# Mutating a nanobody against a flagellar protein

The target is a flagellar protein from unclassified Elusimicrobiota, or possibly one domain of it: MIILHRLNGQAVTINAELIESVESMPDTKVVLISNNQYLVKESPTEIVEKVVEYKRKITGNPPVPPL

The starting nanobody, numbered straight along the chain, is: EVQLVESGGGLVQAGDSLRLSCTASGRTSSIYTVAWFRQAPGKEREFVSVIRLIDGSTDYADSVRGRFSISADSAKNTVYLQMNSLKPEDTAVYYCAVSSAILFGRYYRPDRYDHWGQGTQVTVSS

Folding the sequences together gives this model.
Amino acid sequence: MIILHRLNGQAVTINAELIESVESMPDTKVVLISNNQYLVKESPTEIVEKVVEYKRKITGNPPVPPL
Amino acid sequence: EVQLVESGGGLVQAGDSLRLSCTASGRTSSIYTVAWFRQAPGKEREFVSVIRLIDGSTDYADSVRGRFSISADSAKNTVYLQMNSLKPEDTAVYYCAVSSAILFGRYYRPDRYDHWGQGTQVTVSS
């Protein structure tokens, strides 16, 4: 999950794994696989950085081998 | 404003390799997604490969997976398609196309792309 901000400043939580496309004209539009669309303040680059950071956090603990 | 020039096409024999280039000029800072499509005579334009420039992630049509490789050289504003183990069914005009959107899905659809090159002919004889 990543947090983005609608143009009015309202926070919205987006499942990064469901993002279909990110468009930059004239505002940033995030389109989900469901075709739900969000106009957000973040740039396409900022959104990708948040997705990368989210993935880094969820992959940080390697499994412990069994005996 | 964005201009795309493909190069590297030609006539080769089955099993040969070619490398296609797509060089962008003009307003290139708004290009986020680059794809290769191809069109054989009498057929619809079909997806070949895609690269997202922001993170270098790629995908391929099943018919070319394992044989073709897409890459980018941002210093040269150029995207490459390395085509190995070419088959007669790979014969087509190859187009590069660009989008101002980062496309994680539906990138196989031509209507998602804003600018197209003129195409370069690849002919593979048996």
């Amino acid at each position: 999950m990543i947090i983005l901000h609608r143009l009015n400043g309202q926070a919205v939580t987006i499942n990064a794994e469901l993002i279909e496309s990110v468009e930059s004209m004239p505002d940033t539009k995030v389109v989900l696989i469901s075709n739900n669309q969000y106009l957000v303040k973040e740039s396409p680059t900022e959104i990708v950085e948040k997705v990368v950071e989210y993935k880094r956090k969820i992959t940080g603990n390697p499994p412990v081998p069994p005996l | 404003e964005v201009q795309l020039v493909e190069s590297g096409g030609g006539l080769v024999q089955a099993g040969d390799s070619l490398r296609l280039s797509c060089t962008a000029s003009g307003r290139t800072s708004s290009i986020y997604t680059v794809a290769w499509f191809r069109q054989a005579p009498g057929k619809e334009r079909e997806f070949v490969s895609v690269i997202r420039l922001i993170d270098g992630s790629t995908d391929y049509a099943d018919s070319v997976r394992g044989r073709f490789s897409i890459s980018a050289d941002s210093a040269k504003n150029t995207v490459y398609l390395q085509m190995n183990s070419l088959k007669p069914e790979d014969t087509a005009v190859y187009y590069c196309a660009v989008s101002s959107a980062i496309l994680f899905g539906r990138y196989y659809r031509p209507d998602r792309y804003d600018h197209w090159g003129q195409g370069t002919q690849v002919t593979v004889s048996s």

Every structure here is a model, and every effect on binding is predicted rather than measured.

1. The first mutant is I54T, in the binder's CDR2. The starting design has no reliable placement on the target, so I54 has no known partners. Grafting I54T onto this parent leaves its predicted grip about the same. The smaller, more polar threonine does not settle the pose either, and the parent stays.

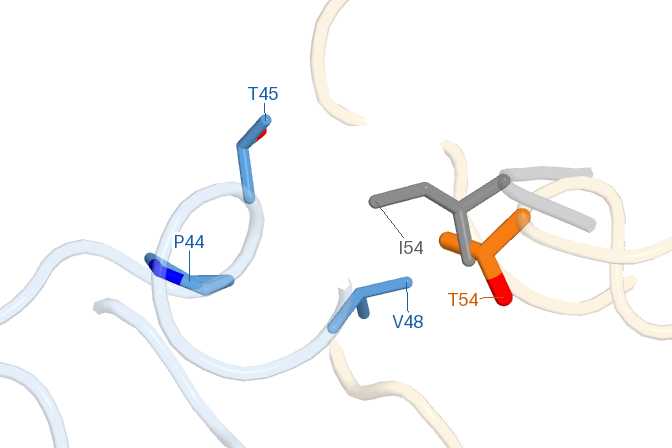
I54T near target P44, T45 and V48, with the old side chain in gray, the new one in orange and target residues in blue. In every panel, a dashed line is a polar contact in that particular model; some don't hold up in repeat predictions, and the text doesn't count them.

2. A101I enlarges a CDR3 alanine whose contacts are equally uncertain. The modeled complex suggests that A101I does little to change binding. The placement remains unreliable despite the added hydrophobic bulk, and the mutation is dropped.

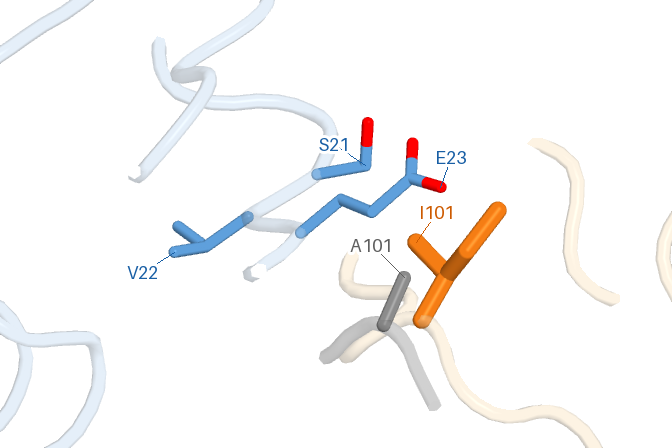
A101I with target S21, V22 and E23.

3. D55G in CDR2 and I102V in CDR3 come together, again with no dependable contacts beforehand. Against the parent, this mutant wins on predicted affinity and takes its place. A defined pose emerges, in which V102 makes a backbone-to-backbone hydrogen bond with target V22 and rests against target V48, while G55 has no lasting contact. A shorter side chain at 102 may let the backbones meet, or removing the charge at 55 may help. The credit cannot be divided.

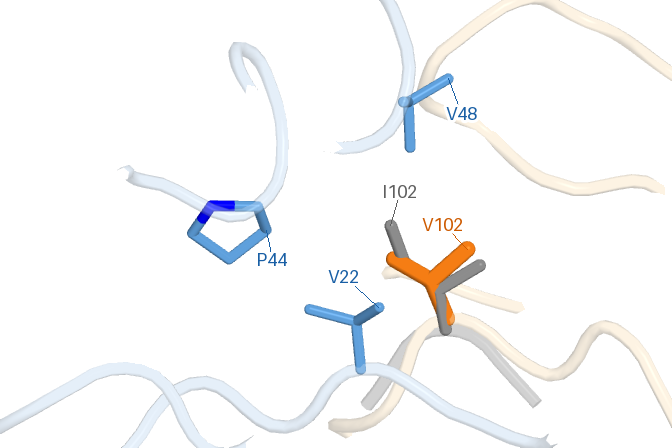
I102V with target V22, P44 and V48.

4. S57A removes the hydroxyl from a CDR2 serine that lies against target P65. Once S57A is made, the modeled interaction is strengthened, and this becomes the parent. A57 has no consistent contact of its own, but binder F104 now reaches target V51. The gain may be indirect, with a small shift seating the phenylalanine better.

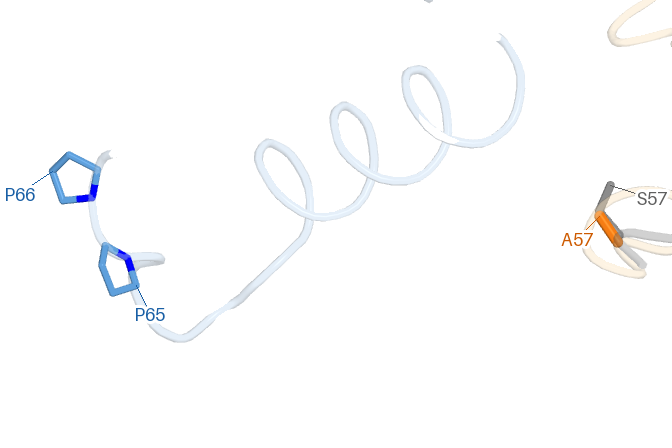
S57A with target P65 and P66.

5. R112K changes a CDR3 arginine that forms a salt bridge with target E20. After R112K, the binder likely binds as before, so the parent stays. Lysine keeps the bridge, although binder R106 stops packing against E20. Either positive side chain seems to serve here.

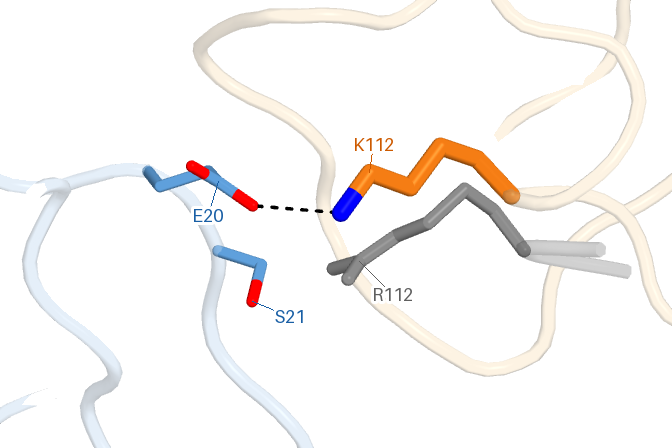
R112K with target E20 and S21.

6. G105H and R106K alter neighbors in CDR3. G105 hydrogen-bonds to target E20 through the backbones, and R106 both leans on E20 and forms a salt bridge with it. Grafting the pair onto the parent leaves its computed grip essentially unchanged, and neither is kept. Those contacts survive, and H105 adds packing against target E20 and I33. Binder S100 also gains a hydrogen bond to target E23, while binder Y32 leaves target S24. The gains and losses may simply cancel.

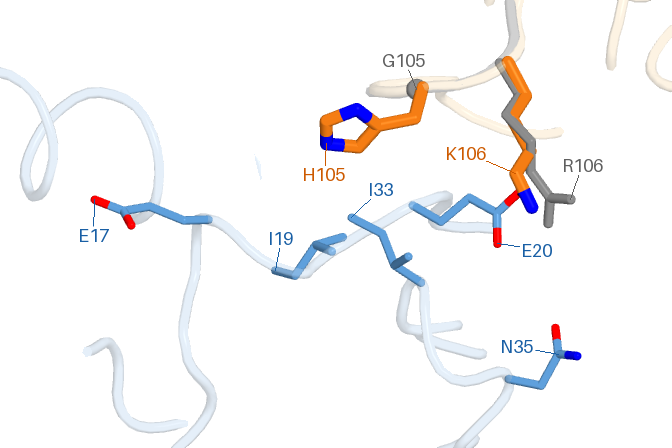
G105H and R106K with target E17, I19, E20, I33 and N35.

7. The next mutant combines I54L with R112G. I54 sits against P44, T45 and V48 on a target helix, and R112 bridges to target E20. The modeled complex suggests that the pair loosens binding, so the parent stands. L54 keeps P44 and V48 but misses T45, and G112 has no regular partner. S100 again gains target E23 as Y32 loses target S24. The missing salt bridge is a plausible cause, but leucine's different branching could contribute.

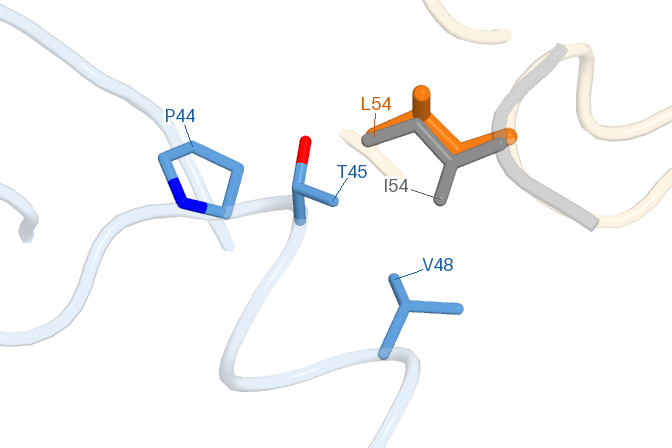
I54L with target P44, T45 and V48.

8. F104P replaces a CDR3 phenylalanine that nestles against target I19, E20, V22 and V51 and shares a backbone hydrogen bond with E20. Against the parent, the F104P mutant loses heavily on predicted affinity and is discarded. The model can no longer place the binder reliably. Proline lacks both the aromatic ring and a backbone NH, and it constrains the loop, so it probably disrupts hydrophobic packing and backbone pairing at once.

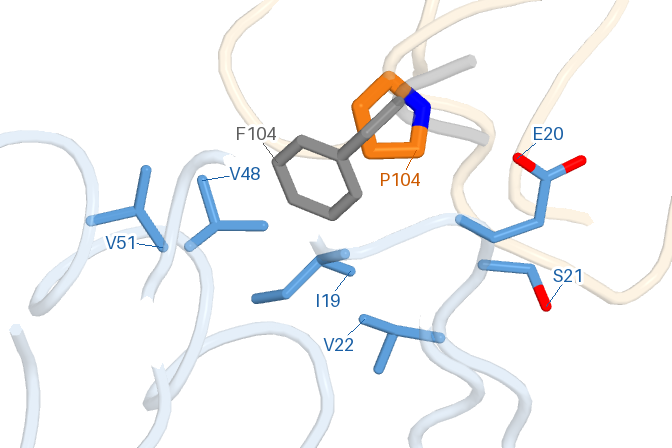
F104P with target I19, E20, S21, V22, V48 and V51.

9. G105K is paired with R112K. Both positions engage target E20, the glycine by its backbone and the arginine by a salt bridge. Once these mutations are made, the predicted interaction is strengthened, and both carry forward. The two links persist, and K105 also lies against target E20 and I33. R112K alone was neutral, which points to K105 or to the combination. Histidine made the same contacts in mutant 6 without a net gain, so lysine's charge, beside an acidic residue, may be what matters.

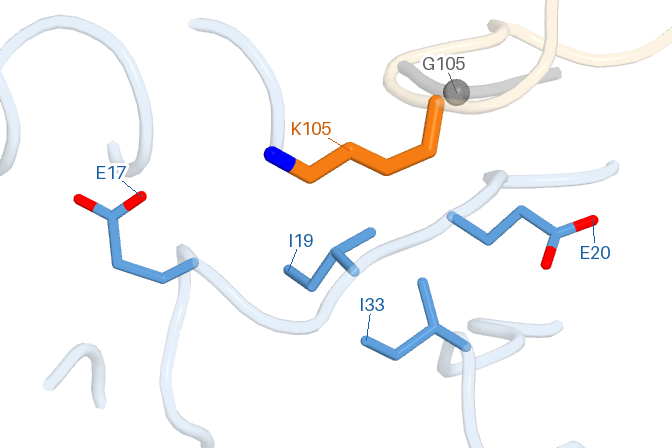
G105K with target E17, I19, E20 and I33.

10. S100D and F104M both fall in CDR3. S100 only grazes target S24, whereas F104 touches target I19, E20, V22, V48 and V51 and keeps its backbone bond to E20. After these mutations, the binder likely binds much more loosely, and the parent stays. M104 merely brushes target E20, S21 and L67, and binder A101 loses target E23. New contacts do not compensate: D100 pairs with the backbone of target S24, binder V50 meets target L67, and binder R52 reaches target V48 and P66. Losing the ring is the likely problem, as with proline, though an aspartate near target E23 may hurt too.

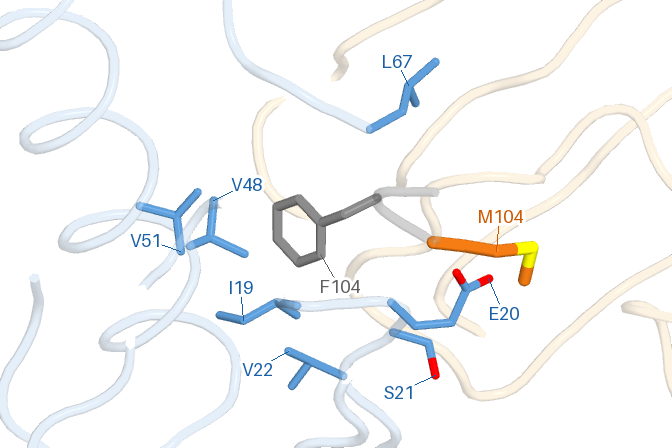
F104M with target I19, E20, S21, V22, V48, V51 and L67.

11. R52I replaces a CDR2 arginine that has no stable contact in the parent. Grafting R52I onto the parent improves its predicted grip, and the mutation is kept. I52 packs against L67, the target's last residue, even as binder I54 lets go of target P44 and F104 stops packing against target E20. A compact hydrophobic side chain probably suits that leucine better than a long, charged one.

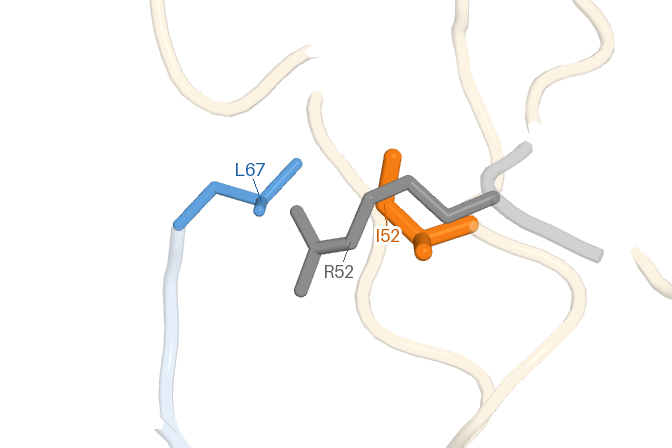
R52I with target L67.

12. I54L returns, this time with V102L. I54 touches target T45 and V48, while V102 touches V48 and pairs with the backbone of target V22. The modeled complex suggests that the two leucines loosen binding, and neither is kept. L54 trades T45 for P44, and L102 holds its contacts while adding packing against V22 and P44. Around them, Y32 loses target P44, A101 loses target E23 and F104 loses V48. Binder R106 bonds to the backbone of target I33, and K105 bridges to target E17 but also nears the like-charged target K55. The leucines may be nudging the loops out of their best fit.

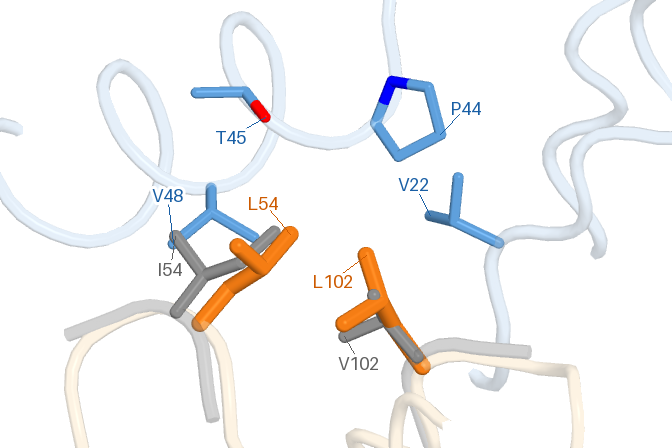
V102L and I54L with target V22, P44, T45 and V48.

13. V102Y puts an aromatic ring in place of the valine that pairs with target V22 and rests on target V48. Against the parent, this mutant loses by a wide margin on predicted affinity and is set aside. Y102 keeps both contacts and reaches target P44, which binder Y32 loses, and K105 again approaches target K55. These shifts hardly explain so large a drop, but together with the leucine result they suggest there is little room at 102.

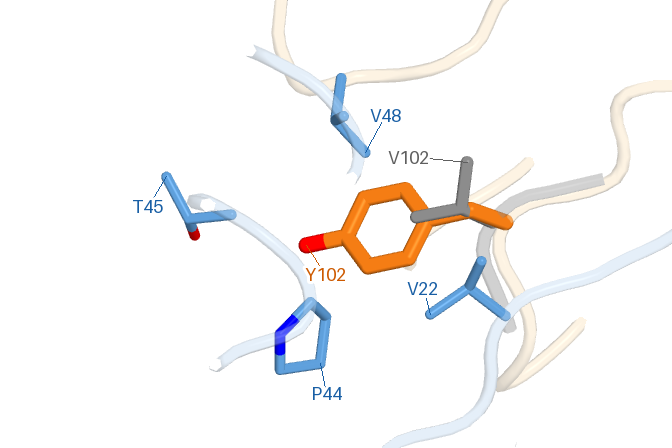
V102Y with target V22, P44, T45 and V48.

14. I52V and G55L both change CDR2, where I52 contacts target L67 and G55 skims target V64. Once they are made, the modeled interaction is undermined, so the parent remains. Binder V52 still meets L67, and L55 lands on target V48. Binder F104 regains packing with target E20 but loses V22 and V48, and I54 loses target T45. L55 may be crowding the phenylalanine out, although the shorter valine could share the blame.

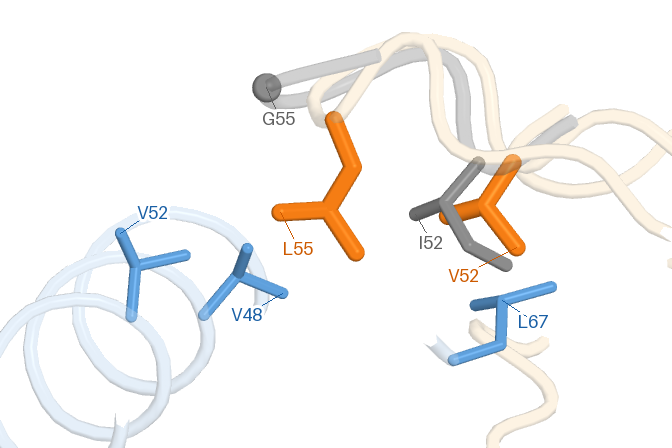
G55L and I52V with target V48, V52 and L67.

15. Y32I in CDR1 comes with R106E in CDR3. Y32 lies against target P44, and R106 packs and forms a salt bridge with target E20. After both mutations, the binder likely binds much as before, and the parent stays. I32 has no steady partner, E106 only grazes E20, and S100 gains its hydrogen bond to target E23. Either the bridge from 106 is dispensable, or the change at 32 offsets its loss.

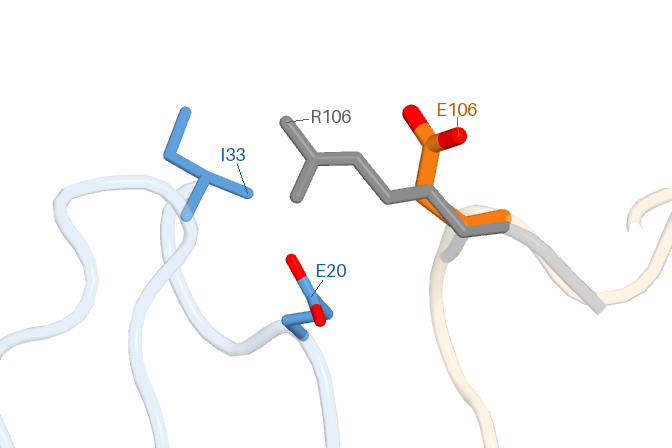
R106E with target E20 and I33.

16. Y32E changes only the tyrosine that touches target P44. Grafting Y32E onto the parent improves its computed grip, and the mutation is kept. E32 makes no lasting contact, but binder I54 recovers P44 and S100 bonds to target E23. That bond also appeared with isoleucine at 32, so removing the bulky ring may let the neighboring loops settle. The contacts show no direct role for the new charge.

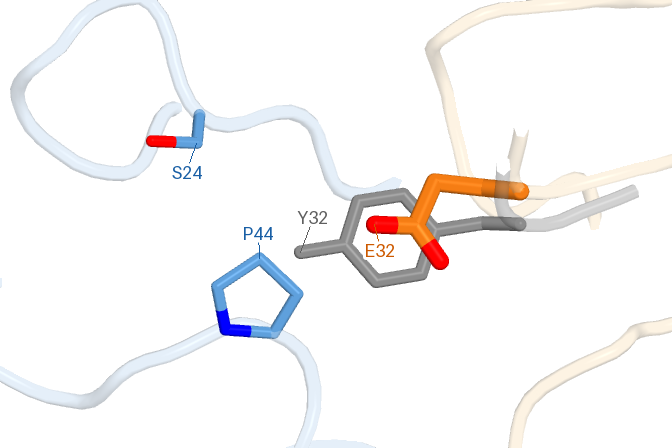
Y32E with target S24 and P44.

Mutant 16 is the best design overall, with a confidently modeled interface and far better predicted binding than the start. It carries Y32E, R52I, D55G, S57A, I102V, G105K and R112K.

Its sequence is: EVQLVESGGGLVQAGDSLRLSCTASGRTSSIETVAWFRQAPGKEREFVSVIILIGGATDYADSVRGRFSISADSAKNTVYLQMNSLKPEDTAVYYCAVSSAVLFKRYYRPDKYDHWGQGTQVTVSS

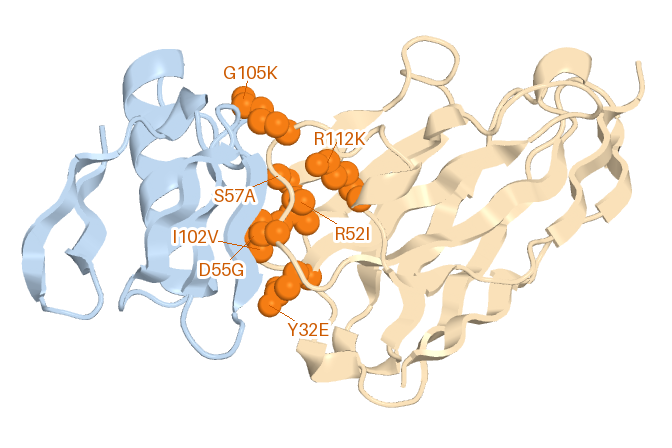
The final complex, with the target in pale blue, the binder in pale orange and the side chains that differ from the start as orange spheres.

The predictions favor a binder whose CDR3 runs along the target's E20 to E23 strand, with backbone hydrogen bonds from binder 102 to target V22 and from binder 104 and 105 to target E20. They favor a compact valine at 102 and phenylalanine at 104, its ring set among target I19, V22, V48 and V51. Positive side chains suit the area around E20, with K105 packed against it and salt bridges from R106 and K112, though the need for R106 is uncertain. Binder S100 and A101 attend to target E23.

In CDR2, the models favor hydrophobic side chains: I54 against target P44, T45 and V48, and I52 against target L67, which binder A57, D59 and Y107 also touch. The clearest things to avoid are proline at 104 and a large ring at 102, and tyrosine at 32 appears to be a handicap. Methionine at 104, leucine at 54, 55 or 102, and glycine at 112 also look unfavorable, although each was tried only alongside another mutation.